Designing a nanobody against a Blautia DUF5348 protein

An aspartate sits just after a leucine and a proline in a short loop of this target, putting a negative charge right beside a greasy patch. The target is a DUF5348 domain-containing protein from Blautia, and the sequence used here may be just one domain of it.

Target sequence: MRNRREGILVCDTVNQGYDIRFGLEEYYGSLHCGSHFEVRVKGKWIPVRLELDLPDRWYLVGLSHVELNGLQARI

The binder is a nanobody (VHH) of 115 residues. Starting sequence: QVQLVESGGGLVQAGGSLRLSCAASGFTFPILIMAWYRQAPGKEREWVAAINAAKGTTKYADSVKGRFTISRDNAKNTVYLQMNSLKPEDTAVYYCYVKARGVYWGQGTQVTVSA

Numbering runs sequentially along each chain and follows no antibody scheme. The target's aspartate is D56, and its loop neighbours are L54 and P55. Around them lie L52, D53, W58 and Q16 on strands, and N15, S30 and C33 on other loops.

Every structure here is a model, and every effect on binding is predicted from those models rather than measured. A script picks the edits and applies them to the best design so far, the incumbent. The first incumbent is the starting nanobody, which the model cannot place on the target with confidence.

Trial 1. A54->D, in the binder's CDR2, leaves predicted affinity about where it was. A small methyl side chain becomes an acid, but neither version settles on the target, so there are no dependable contacts to compare. The starting design remains the incumbent.

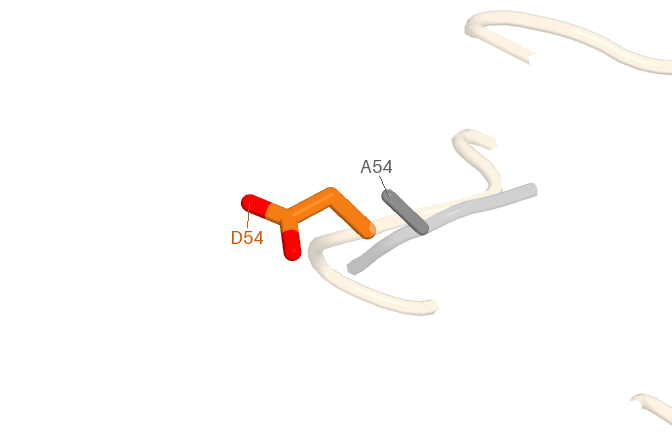
The binder's A54->D, with no target residue near enough to draw; close-ups show old side chains in gray, new ones in orange and target residues in blue. Throughout, dashed lines are the polar contacts of just the one model drawn; the description keeps to bonds found in a majority of the models.

Trial 2. With T58->Q/Y97->W, predicted affinity falls. Both side chains grow, one in CDR2 and one in CDR3. The nanobody still has no reliable placement, so contacts cannot explain the drop, and neither edit is kept.

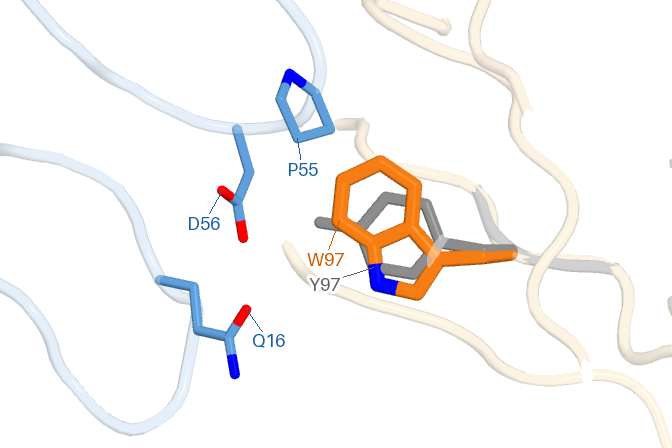
Y97->W near target Q16, P55 and D56, with the old binder laid onto the new pose.

Trial 3. The K55->P/K99->D variant is predicted to bind more weakly. It removes positive charge from CDR2 and reverses a charge in CDR3. That might be unhelpful near the target's aspartates, but the binding position remains uncertain and the proline could equally be responsible.

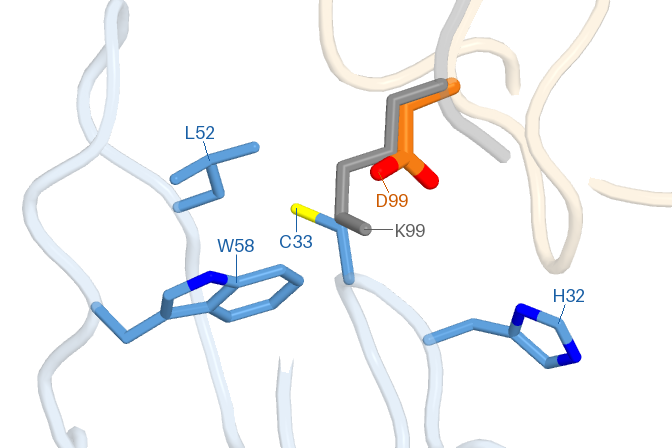
K99->D near target H32, C33, L52 and W58, with the old binder laid onto the new pose.

Trial 4. Y97->F/R101->G lowers predicted affinity. CDR3 gives up a hydroxyl and an entire arginine side chain. With no trustworthy complex before or after, the loss cannot be traced to any contact, and the starting design stays in place.

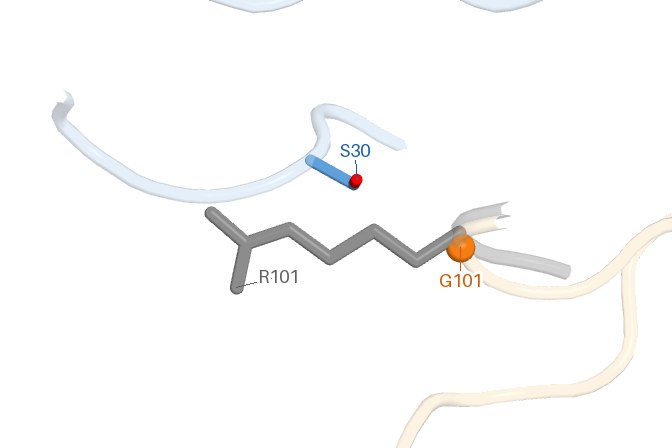
R101->G near target S30, with the old binder laid onto the new pose.

Trial 5. For F29->G/K99->R, predicted affinity rises sharply. The nanobody now takes up a defined position. Its R99, in CDR3, forms a salt bridge with target D56, hydrogen-bonds to the backbone of N15 and Q16, and lies against Q16, L52 and D56. Arginine keeps lysine's charge but spreads it over a flat group with more hydrogen-bond donors, which may let it hold an acid and a stretch of backbone at once. G29, in CDR1, makes no lasting contact, though removing the phenylalanine could help indirectly, so the credit belongs to the pair. This design becomes the incumbent.

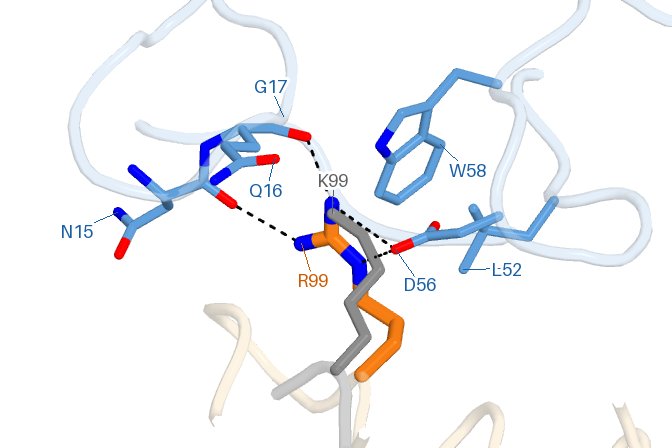
K99->R among target N15, Q16, G17, L52, D56 and W58.

Trial 6. A50->L/R99->T is predicted to bind far more weakly. In the incumbent, the binder's small A50 nestles against target L54 and P55, while R99 reaches D56 and the backbone near Q16. The variant has no dependable placement. Threonine is too short and lacks the charge to do arginine's job, and leucine may crowd the target's loop. Either could account for the loss.

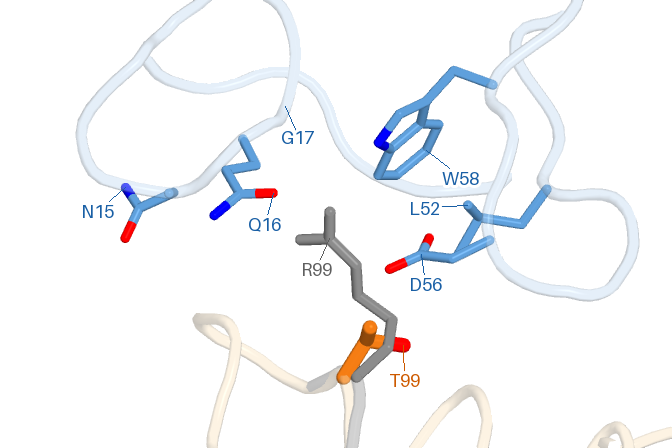
R99->T beside target N15, Q16, L52, D56 and W58, with the variant laid onto the incumbent's pose.

Trial 7. Predicted affinity falls with V103->A. The CDR3 valine rests against target Q16, whereas alanine only grazes it, and the binder's I33 also slips off D56. Since this is a lone edit, it suggests that valine's extra bulk is useful against the glutamine. V103 stays.

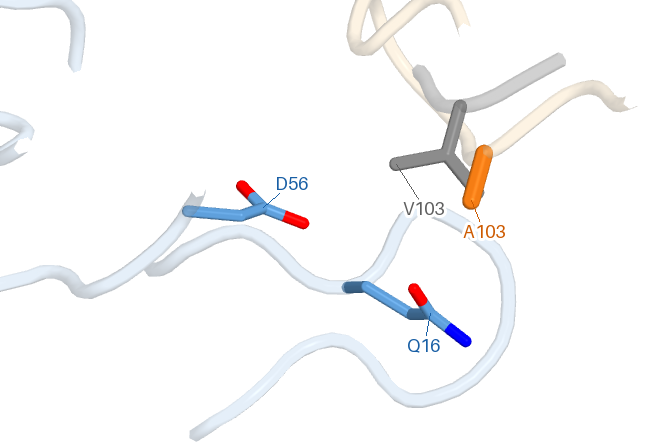
V103->A beside target Q16 and D56.

Trial 8. I33->L/A100->S gives a design predicted to bind more weakly. Leucine at binder position 33 covers L52, L54, P55 and D56 just as isoleucine does, and position 100 has no consistent contact in either form. The binder's R101 loses a hydrogen bond to target S30, but that may be incidental. The contacts at the edited positions do not explain the drop.

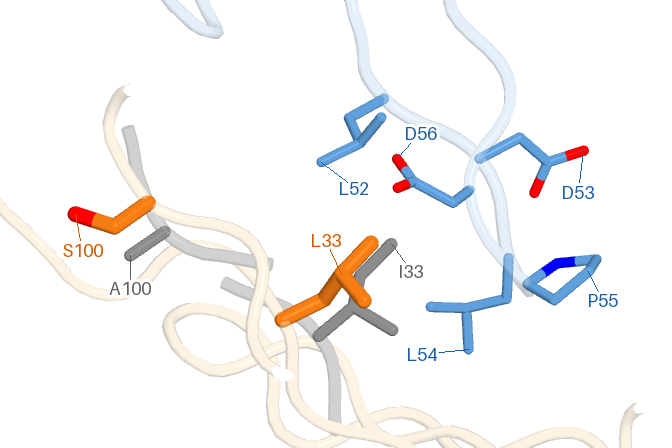
I33->L/A100->S, with target L52, D53, L54, P55 and D56.

Trial 9. K59->W/R99->T sends predicted affinity steeply down. The incumbent's K59, in CDR2, leans on target L54, presumably through the hydrocarbon part of its side chain, and a rigid tryptophan may not fit there. Threonine again cannot supply R99's salt bridge, and the model no longer places the binder reliably. Sharing R99->T with trial 6 makes that edit a suspect, although it has a partner both times.

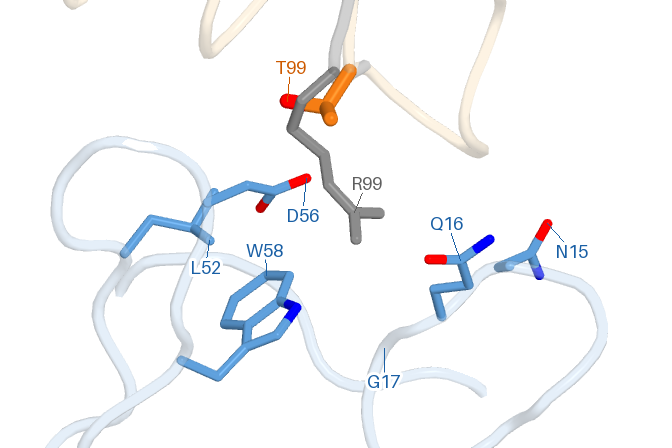
R99->T near target N15, Q16, L52, D56 and W58, with this variant superimposed on the incumbent's pose.

Trial 10. The K59->W/V103->H design is predicted to bind much more weakly. Rings replace the side chains that touch target L54 and Q16, and the binding position becomes uncertain even with R99 present. Crowding at either spot is plausible. The result also means that tryptophan could have contributed to the loss in trial 9.

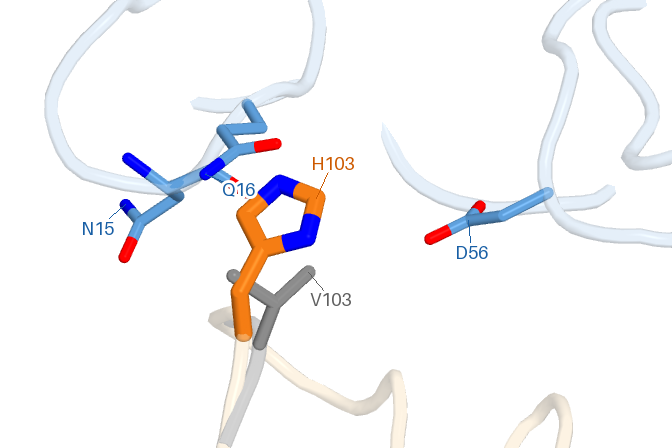
V103->H beside target N15, Q16 and D56, with the variant laid onto the incumbent's pose.

Trial 11. With I33->W/R99->N, predicted affinity drops a long way. The binder's I33 had fitted along target L52, L54, P55 and D56, where tryptophan may be too large. Asparagine can form hydrogen bonds but has neither the reach nor the charge of R99. No well-defined complex remains to show which change matters more.

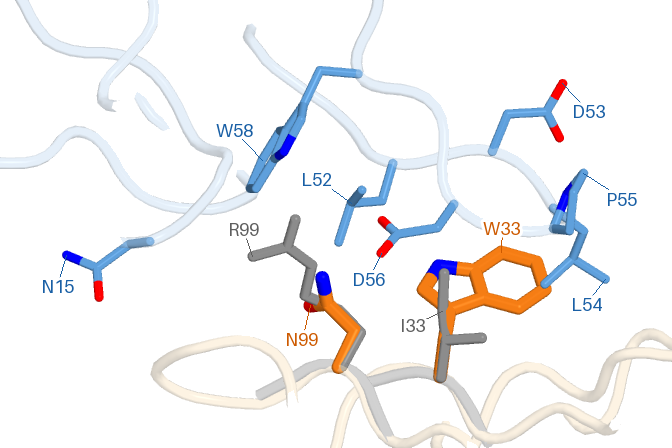
I33->W/R99->N among target N15, L52, L54, P55, D56 and W58, with the variant laid onto the incumbent's pose.

Trial 12. Y97->L on its own causes a large fall in predicted affinity. The CDR3 tyrosine both presses against target D56 and hydrogen-bonds to it, and with leucine the nanobody loses its settled position. A purely nonpolar side chain has nothing to offer a carboxylate, so this position probably needs a polar group that can reach the acid.

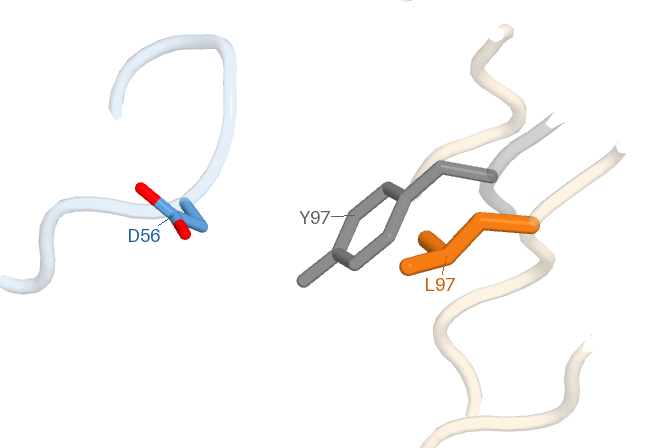
Y97->L next to target D56.

Trial 13. L32->F/N52->P is predicted to bind far more weakly. In the incumbent, the binder's L32 sits against target L52, and the binder's N52 just brushes target L54. The variant cannot be placed with confidence. Phenylalanine may be the wrong shape for that spot, or proline may distort the start of CDR2.

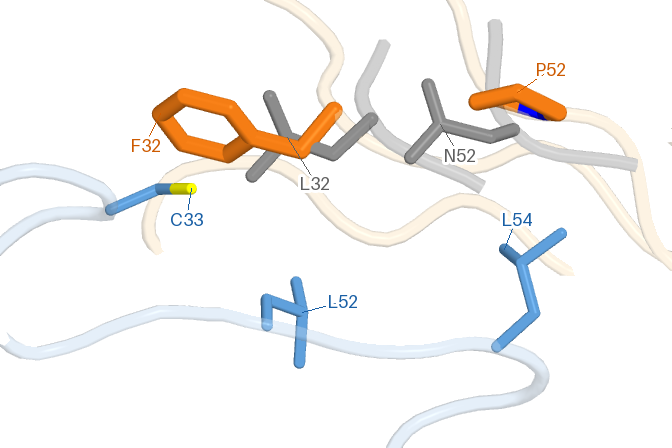
L32->F/N52->P, with target C33, L52 and L54.

Trial 14. Predicted affinity falls steeply for T58->L/K59->V. Yet the binder's position 58 still only skims target L54, and V59 rests on it as the lysine did. Nearby, the binder's N52 gains contact with L54 while A50 loses it, hinting at a shift in CDR2. Such modest changes do not account for so large a drop, but making this stretch greasier evidently does not guarantee a better fit.

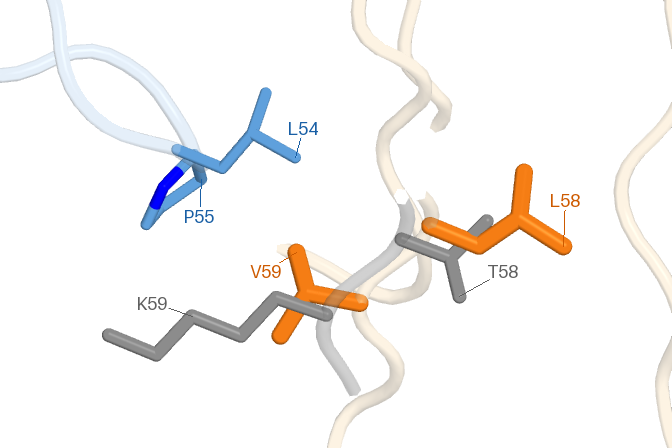
T58->L/K59->V beside target L54 and P55.

Trial 15. G29->H/Y97->R is predicted to bind more tightly. R97 stays against target D56 and replaces tyrosine's hydrogen bond with a salt bridge, so the acid now pairs with both R97 and R99. The binder's I33 and R99 no longer pack against D56, and R101 loses its hydrogen bond to S30, which suggests those contacts are dispensable. H29, like the glycine before it, has no stable contact. The new charge pair is the likelier cause and agrees with the leucine result in trial 12, though it is not tested alone. Both edits pass into the new incumbent.

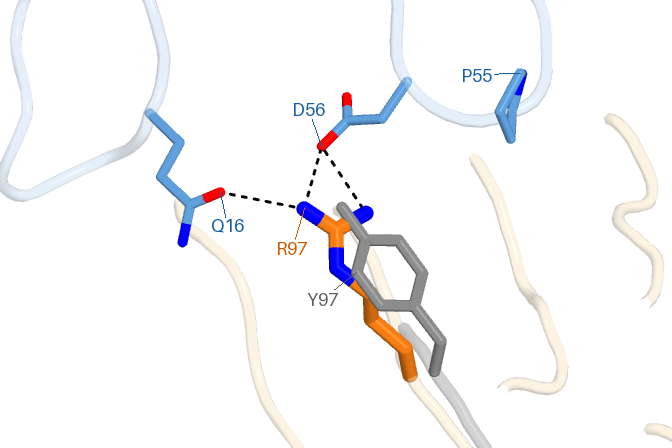
Y97->R with target Q16, P55 and D56.

Trial 16. L32->I raises predicted affinity. The CDR1 side chain keeps its contact with target L52 and now also meets C33. Isoleucine is the same size as leucine but branches closer to the backbone, and that shape seems to suit this nonpolar spot better. The edit joins the incumbent.

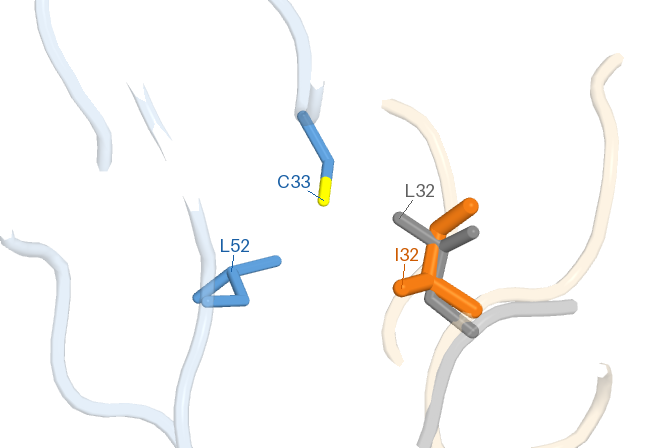
L32->I beside target C33 and L52.

Trial 17. T58->I makes no real difference to predicted affinity. Threonine and isoleucine alike are only just within reach of target L54, so the extra hydrocarbon probably finds little to cover. The binder's I33 loses contact with P55 at no clear cost, and the incumbent keeps T58.

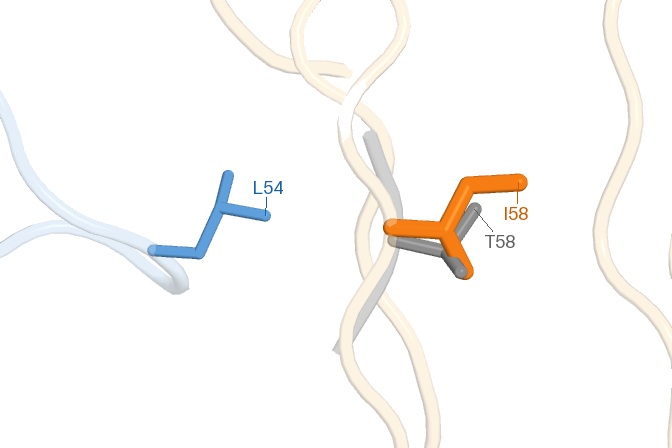
T58->I near target L54.

Trial 18. The A50->M/T57->D variant is predicted to bind much more weakly. The binder's A50 had been tucked against target L54 and P55, with T57 at the fringe of L54, and the variant has no reliable placement. Methionine may overfill the space, as leucine may have in trial 6. An acid close to a leucine could also be unfavorable, and the two effects cannot be separated.

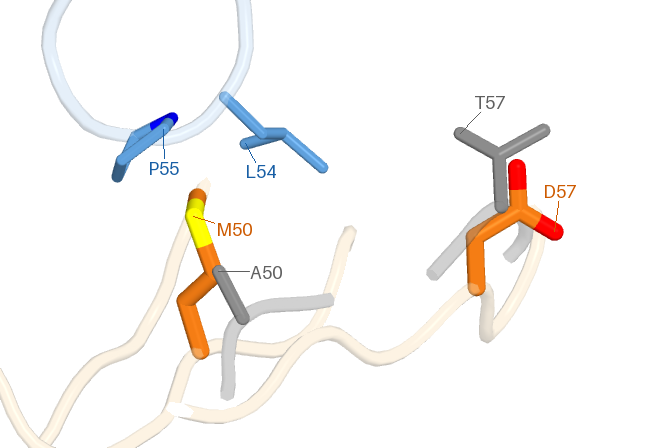
A50->M/T57->D near target L54 and P55, with both edited positions shown.

The best design overall comes from trial 16 and differs from the start by F29->H/L32->I/Y97->R/K99->R. It is predicted to bind far more tightly than the starting nanobody, although confidence in its modelled interface is only moderate.

Final sequence: QVQLVESGGGLVQAGGSLRLSCAASGFTHPIIIMAWYRQAPGKEREWVAAINAAKGTTKYADSVKGRFTISRDNAKNTVYLQMNSLKPEDTAVYYCRVRARGVYWGQGTQVTVSA

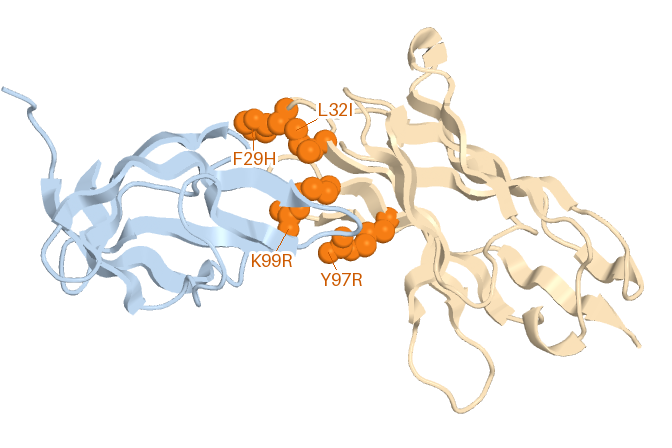
The whole final complex, with the target in pale blue, the binder in pale orange and the side chains that differ from the start as orange spheres.

Above all, the predictions favor long, positively charged side chains around target D56. Arginines at binder positions 97 and 99 both pair with it, and R99 also hydrogen-bonds to the backbone of N15 and Q16 while lying against L52 and W58. Leucine at 97 fares badly, as does every variant with a shorter polar residue at 99, though those always carry another edit.

Around that charged core, the models favor compact nonpolar contacts. On the binder, I32 meets target C33 and L52, I33 and A50 cover L54 and P55, and V103 rests on Q16. Framework W47 adds contact with P55, and K59 with L54. Position 29 makes no steady contact, and isoleucine brings no gain at 58.

The predictions argue against shrinking V103 to alanine or leaving position 97 without a polar group for D56. They also counsel caution over larger side chains at 32, 33, 50, 59 and 103, where the evidence comes only from paired edits. This target appears to want a well-partnered aspartate and a close, uncrowded fit around the leucines and proline beside it.